Antibody recognition of an Acinetobacter DUF1364 protein

The surface covered by this antibody Fv lay on a DUF1364 domain-containing protein from Acinetobacter. It comprised the face of a helix, a polar loop rich in acidic residues, and a small hydrophobic patch nearby. All structures and binding outcomes here were computed, and none was tested by experiment.

Target: MSKAERISEHLRQFAKHQPCTLRLPGVCSDDAQHETTVMCHLSIGMRGVGMKVNDLFSIHACHTCHDALDRRRGDIEIDEGDVLKALCRTLELRMRAGLIQVKGMPQ

Starting antibody: VH: EVKLEESGGGLVQPGGSMKLSCAASGFLFGVVFMDWVRQSPEKGLEWVAEIKLKINNYATNYAESVKGRFTISRDDSRSVVYLQMNNLKPEDTGIYYCTGLKYEYWGQGTTLTVSS VL: DIVLTQSPASLAVSLGQRATISCRASESLYSSRVNYLNWFQQKAGQPPKFLIYAASLLQSGVPARFSGSGSGTDFSLIIHPVEEDDTAVYFCQQKLRYPWTFGGGTKLEIK

Modelled complex:
């Protein structure tokens, strides 16, 4: 398993215990147990150009927020501000858990 | 390949103590909640205890039947979860499973028998 | 505690047919747009295997012939078509609130 594949798997494992970070109003079904939360890749401007380069460009989403982001339900507009907040929240959680470290930065 | 291996089970008299261990490999242990679940013919599957992550201050939850007698703990550096069981009763008899990641990962179980 | 009652206690189903296993909760498991009901399979001599969460969502690697349905207090696990490898005991579990409780199990045998 490559280093990139291990990092991706660790991010997926971590997400399942974490809160939904997308928190779409009127859509989010997250609760205290975070039963449906998974890692959700973002397709911001790029999709599938032969690389798994965007594993860090992912957020934590409960089932209903994930479905809404995929737009398969069709009637929910996604505010880019909510996605930006989700990215920031997800980054903070990953840093606190030690999944992302900046060389020389204290924990 | 994910592996969870429980150990420490055996025969113990009522009122006694026993400590179970579960060694984990094949996943990043420190980002996975860990639980103990037991199984007996009389009670079926019964959730026992849960321990969360360092970022959750290792918060724990217990079934009422074991609260005050059992203590779940974890050592993330060694990838091990423990169950300290005190004041054991015959009704604690069963197979004890270590499980993680919302019940996606399971060990094979270790048998505890509490009998005079 | 939330009590889960499974029925039938056992059933025998011909290869290729449909098996339906029921789980009834003592109170609604629907909250925050989710039904907090899981299904597990346990083969003889093995630990439980996670099949379905949130009443109807398949775990990764679970064959599509497994499906879950229901809402509120009444839930079903459906296996269609049934294969030899499905001989096992099936358990439901609720995750609405502590303590996490399990049903008593349903034994499925292939005729």
């Amino acid at each position: 398993m490559s280093k990139a594949e291990r990092i991706s798997e660790h991010l997926r494992q971590f997400a399942k215990h974490q809160p939904c970070t997308l928190r779409l109003p009127g859509v989010c079904s997250d609760d205290a147990q975070h039963e449906t939360t998974v890692m959700c890749h973002l397709s911001i401007g790029m999709r599938g150009v032969g690389m798994k380069v965007n594993d860090l460009f992912s957020i934590h989403a409960c089932h209903t927020c994930h479905d809404a982001l995929d737009r398969r339900r069709g009637d929910i507009e996604i505010d880019e501000g909510d996605v930006l907040k989700a990215l920031c929240r997800t980054l903070e959680l990953r840093m606190r858990a030690g999944l992302i470290q900046v060389k020389g930065m204290p924990q | 390949e994910v592996k969870l291996e429980e150990s420490g089970g055996g025969l113990v008299q009522p009122g006694g103590s026993m400590k179970l261990s579960c060694a984990a490999s094949g996943f990043l242990f420190g980002v996975v909640f860990m639980d103990w679940v037991r199984q007996s013919p009389e009670k079926g599957l019964e959730w026992v205890a849960e321990i969360k992550l360092k970022i959750n201050n290792y918060a724990t939850n217990y079934a009422e039947s074991v609260k005050g007698r059992f203590t779940i703990s974890r050592d993330d550096s060694r990838s091990v979860v423990y169950l300290q069981m005190n004041n054991l009763k015959p009704e604690d008899t069963g197979i004890y499973y270590c499980t993680g990641l919302k019940y996606e990962y399971w060990g094979q179980g270790t048998t505890l028998t509490v009998s005079s | 505690d939330i009590v889960l009652t499974q029925s039938p206690a056992s059933l025998a189903v011909s290869l290729g047919q449909r098996a339906t296993i029921s789980c009834r909760a003592s109170e609604s498991l629907y909250s925050s747009r989710v039904n907090y009901l899981n299904w597990f399979q346990q083969k003889a001599g093995q630990p439980p295997k996670f099949l379905i969460y949130a009443a109807s969502l398949l775990q990764s690697g679970v064959p599509a012939r497994f499906s879950g349905s229901g809402s509120g207090t009444d839930f079903s696990l459906i296996i269609h078509p049934v294969e030899e490898d499905d001989t096992a005991v099936y358990f439901c579990q609720q995750k609405l609130r502590y303590p996490w409780t399990f049903g008593g199990g349903t034994k499925l045998e292939i005729k």

Numbering runs sequentially along each chain. Antibody residues are labelled heavy-chain or light-chain, and all others belong to the target. Each candidate was built on the baseline, the best design up to that point, and compared with it.

Candidate 1. Heavy-chain F33R + light-chain L57I + light-chain Y98L replaced residues that, respectively, lay against H17, rested on H63 and grazed Q33. This variant was predicted to be a far weaker binder than the baseline. It could not be placed reliably on the target, so no contacts explained the loss.

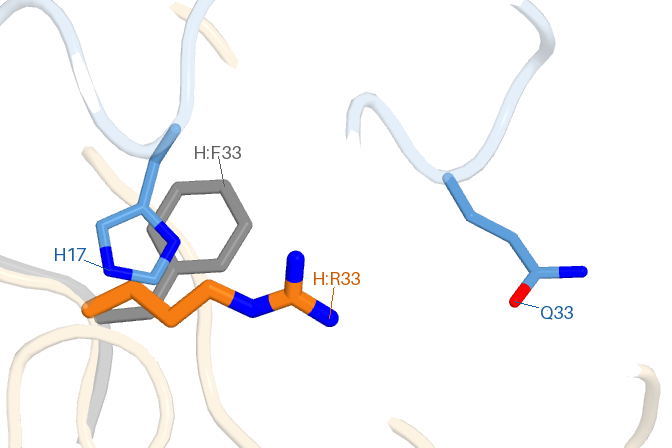
Heavy-chain F33R near target H17 and Q33, with the old side chain gray, the new one orange and target residues blue. Here and below, any dashes link polar atoms that lie close in one sampled model; the text goes by what most predictions agree on, which may be fewer bonds.

Candidate 2. Heavy-chain F33W + I55Q changed the phenylalanine on H17 and an isoleucine touching F14, R96 and A97. With both changes, the modeled complex seemed more tightly bound, and it became the baseline. Tryptophan kept the packing and backbone hydrogen bond at H17 while reaching Q33 and H34, and glutamine traded packing for a hydrogen bond to Q18. The larger ring probably helped by bridging helix and loop, although some contacts elsewhere lapsed.

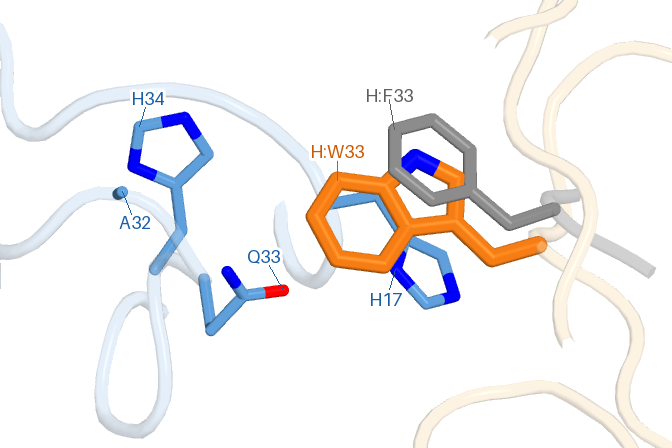
Heavy-chain F33W with target H17, A32, Q33 and H34.

Candidate 3. Heavy-chain W33F reverted only the tryptophan spanning H17, Q33 and H34. The prediction was a probable impairment. Phenylalanine held H17 but fell short of the loop, suggesting that tryptophan's reach mattered in its own right.

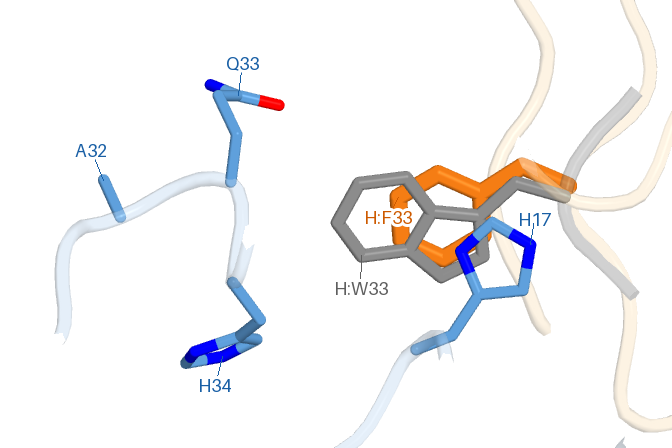
Heavy-chain W33F with target H17, A32, Q33 and H34.

Candidate 4. Light-chain R33P + Y98S replaced an arginine that now touched V27 and hydrogen-bonded to the G26 and C28 backbone, and a tyrosine bonded to Q33. Engineered into the baseline, the pair greatly loosened predicted binding. Proline lay against S29 and T64, while serine found no lasting partner. Lost hydrogen bonds to the loop were a likely cause, though neither change was tested alone.

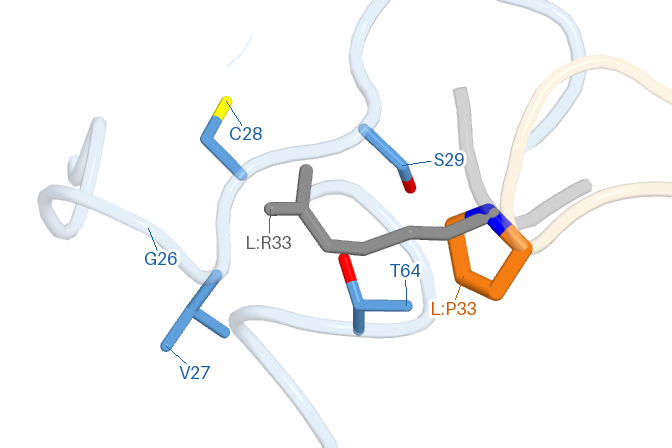
Light-chain R33P with target G26, V27, C28, S29 and T64.

Candidate 5. Heavy-chain L101Y enlarged a leucine nestled against Q13 and K16. The variant was computed to be a much weaker binder than the baseline. No dependable binding geometry emerged, perhaps because the ring had too little room beside the helix.

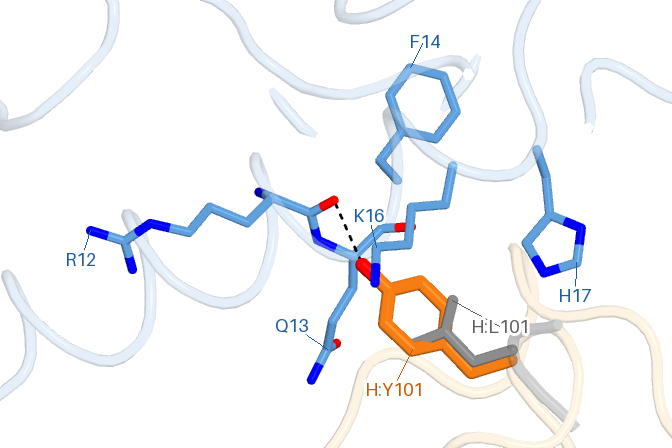
Heavy-chain L101Y with target Q13, K16 and H17.

Candidate 6. Heavy-chain W33Y + heavy-chain L101H + light-chain L57K altered the bridging tryptophan, the leucine on Q13 and K16, and the leucine on H63. With these changes, the modeled complex seemed far more loosely bound. Its arrangement was uncertain. A ring at heavy-chain 101 may again have crowded the helix, but the other changes could have contributed.

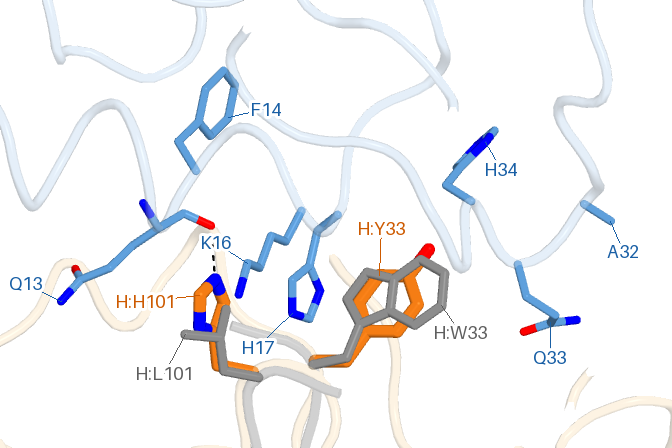
Heavy-chain W33Y + L101H with target Q13, K16, H17, Q33 and H34.

Candidate 7. Heavy-chain L28F replaced a leucine that touched H10 and made a backbone hydrogen bond to Q13. The calculation indicated a probable impairment. Phenylalanine kept both interactions and also reached L99, so the contacts did not account for the result.

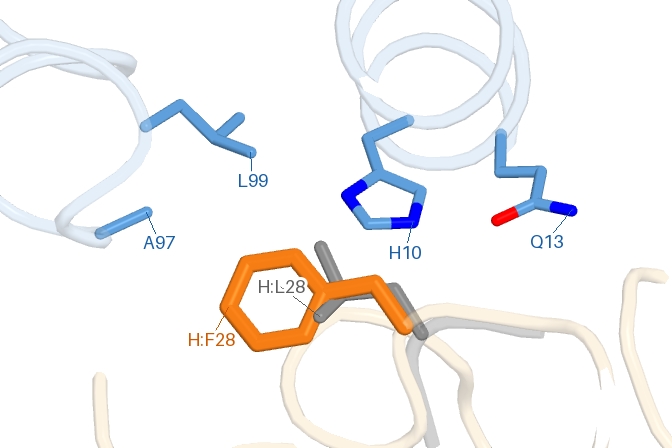
Heavy-chain L28F with target H10, Q13, A97 and L99.

Candidate 8. Heavy-chain Q55V + heavy-chain L101F + light-chain S32L changed the glutamine bonded to Q18, the leucine on Q13 and K16, and a serine skimming S29. Introduced together, they sharply loosened predicted binding. The antibody found no convincing placement, which fitted crowding at heavy-chain 101 without proving it.

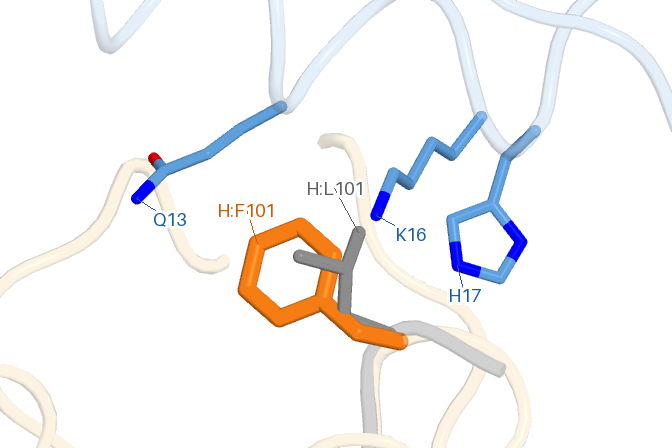
Heavy-chain L101F with target Q13, K16 and H17.

Candidate 9. Heavy-chain G30R added a side chain where glycine had made no persistent contact. This variant was predicted to be a stronger binder and became the baseline. Arginine hydrogen-bonded to the backbone of A97. Its length presumably let it add an anchor without disturbing the existing ones.

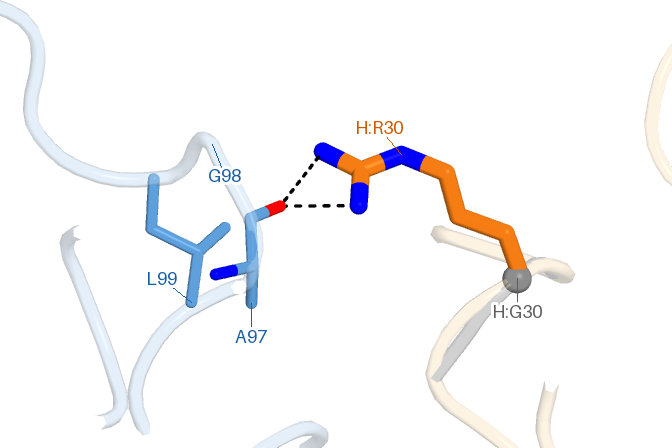
Heavy-chain G30R with target A97, G98 and L99.

Candidate 10. Heavy-chain V31I + heavy-chain Q55I + light-chain Q59V replaced a valine on Q13 and F14, the glutamine bonded to Q18, and a glutamine brushing K16. The modeled complex seemed about as tightly bound, and the baseline stood. Heavy-chain I31 contacted H10, F14, H17 and L99, heavy-chain I55 met F14 and R96, and light-chain V59 had no stable partner. The gains may have been offset by lost hydrogen bonds to Q13, Q18 and E35.

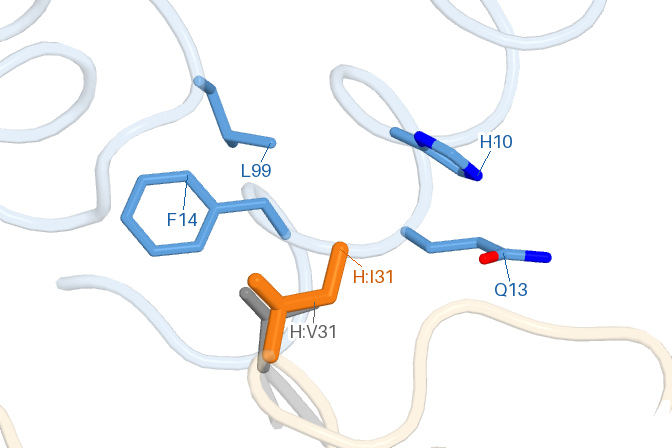
Heavy-chain V31I with target H10, Q13, F14 and L99.

Candidate 11. Heavy-chain E50A + light-chain L57G trimmed a glutamate at the fringe of Q33 and the leucine on H63. A probable impairment was predicted. Neither new residue held the target, and light-chain Y53 left T36, although heavy-chain K52 gained a hydrogen bond to Q33. Reduced light-chain packing was a plausible cause, but the two changes were not separated.

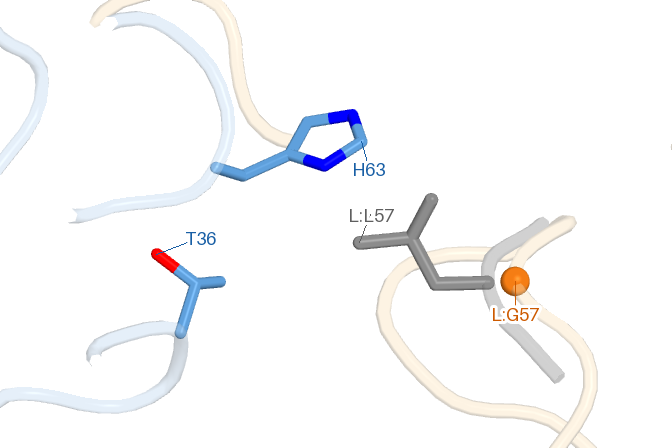
Light-chain L57G with target T36 and H63.

Candidate 12. Heavy-chain L28I + L101I + E104W altered the leucine at H10 and Q13, the leucine on Q13 and K16, and a glutamate salt-bridged to K16. Built into the baseline, they greatly loosened computed binding. The isoleucines still touched the helix, but tryptophan made no steady contact. Heavy-chain K102 exchanged its backbone partners K16 and H34 for Q33 and a salt bridge to E35. Losing the charge pair at K16 probably contributed, as might the isoleucines' branching close to the backbone.

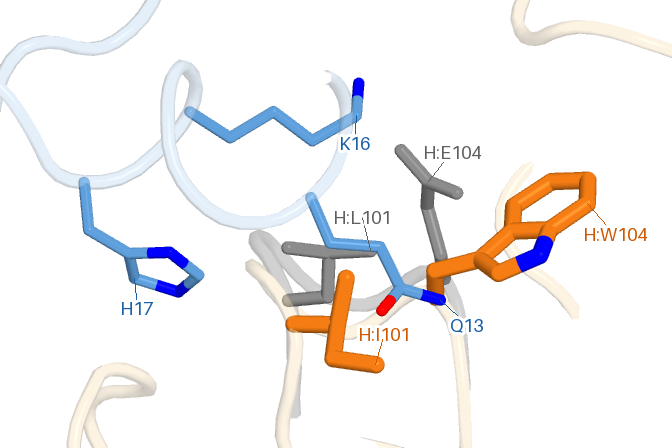
Heavy-chain L101I + E104W with target Q13, K16 and H17.

Candidate 13. Light-chain Y53Q replaced a framework tyrosine resting on T36. The variant was essentially no different in predicted binding and was not kept. Glutamine still touched T36 and hydrogen-bonded to the E35 backbone, while heavy-chain K102 lost its bonds to K16 and E35 and gained one to Q33. The exchanges apparently cancelled.

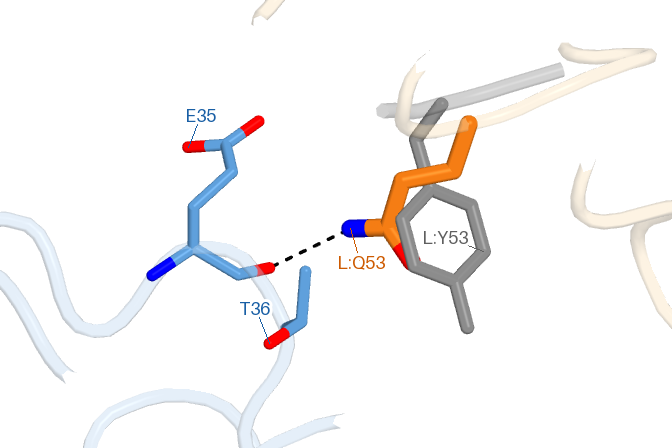
Light-chain Y53Q with target E35 and T36.

Candidate 14. Heavy-chain W33F again replaced the tryptophan on H17, Q33 and H34, now with heavy-chain R30 present. With this change, the modeled complex seemed more loosely bound. Only the H17 contacts survived, so the bridge to the loop appeared to matter in this background too.

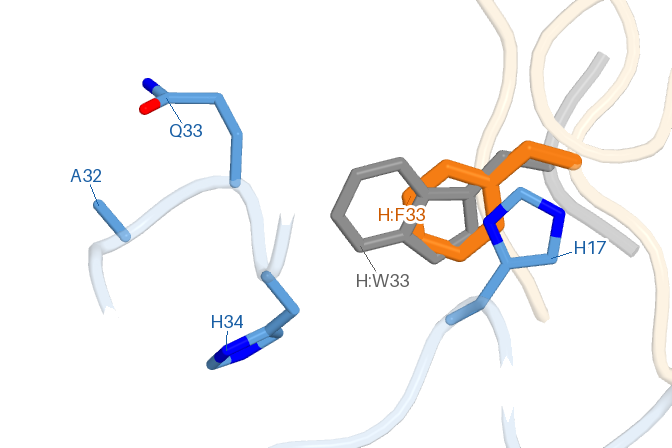
Heavy-chain W33F with target H17, A32, Q33 and H34.

Candidate 15. Heavy-chain R30I + light-chain S32P + light-chain Y98T changed the arginine bonded to A97, the serine skimming S29 and the tyrosine bonded to Q33. The model pointed to a probable impairment. Proline only brushed S29, and neither isoleucine nor threonine engaged the target. The lost hydrogen bonds likely outweighed a new one from heavy-chain E50 to Q33.

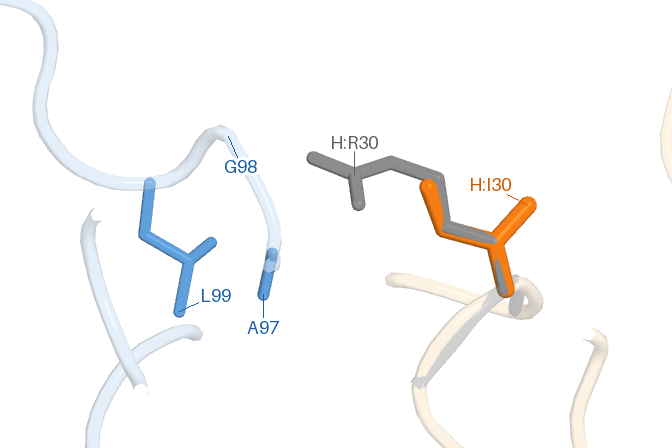
Heavy-chain R30I with target A97, G98 and L99.

Candidate 16. Heavy-chain L101G + heavy-chain Y105V + light-chain Y36M replaced the leucine on Q13 and K16, a tyrosine bonded to Q13, and a tyrosine that bonded to D31 and lay across D31 and E35. Engineered into the baseline, they tightened predicted binding and were retained. Glycine scarcely reached H17, valine had no steady contact, and methionine kept the packing without the hydrogen bond. Elsewhere, heavy-chain V31 made a backbone hydrogen bond to H17, heavy-chain V32 settled against H17, and heavy-chain K52 bonded to Q33. Less bulk may have allowed a closer fit around H17, though no single change could be credited.

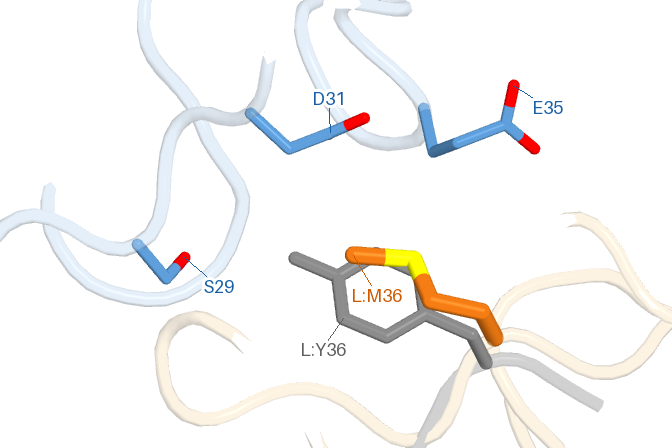
Light-chain Y36M with target S29, D31 and E35.

Candidate 16 was the best design overall and was predicted to bind far more strongly than the starting antibody, with a confidently modeled interface. It carried heavy-chain G30R + F33W + I55Q + L101G + Y105V and light-chain Y36M.

Final antibody: VH: EVKLEESGGGLVQPGGSMKLSCAASGFLFRVVWMDWVRQSPEKGLEWVAEIKLKQNNYATNYAESVKGRFTISRDDSRSVVYLQMNNLKPEDTGIYYCTGGKYEVWGQGTTLTVSS VL: DIVLTQSPASLAVSLGQRATISCRASESLYSSRVNMLNWFQQKAGQPPKFLIYAASLLQSGVPARFSGSGSGTDFSLIIHPVEEDDTAVYFCQQKLRYPWTFGGGTKLEIK

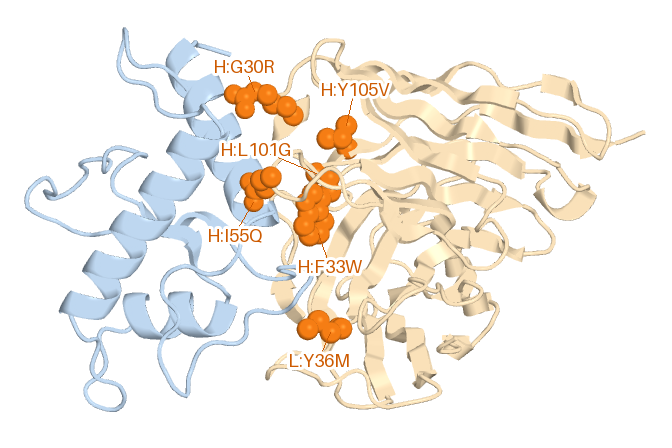
The whole final complex, with the target pale blue, the antibody pale orange and side chains that differ from the start as orange spheres.

The predictions favored a binder that held the helix around H17 together with the loop around Q33. The clearest preferences were tryptophan at heavy-chain 33, broad enough to span both, and arginine at heavy-chain 30, long enough to hydrogen-bond to the A97 backbone. Complementary polar groups accompanied them: heavy-chain K102 bonded to the target backbone, heavy-chain E104 paired with K16, light-chain K95 paired with E35, and light-chain R33 held the backbone of G26 and C28. Leucine suited heavy-chain 28 against H10 and light-chain 57 against H63, whereas light-chain 53 accepted tyrosine or glutamine.

At heavy-chain 101, the predictions favored glycine, at least alongside heavy-chain V105 and light-chain M36, and every candidate with a ring there fared much worse. They also argued against shrinking heavy-chain W33, placing phenylalanine at heavy-chain 28, or giving up the long polar side chains that reached the target's backbone.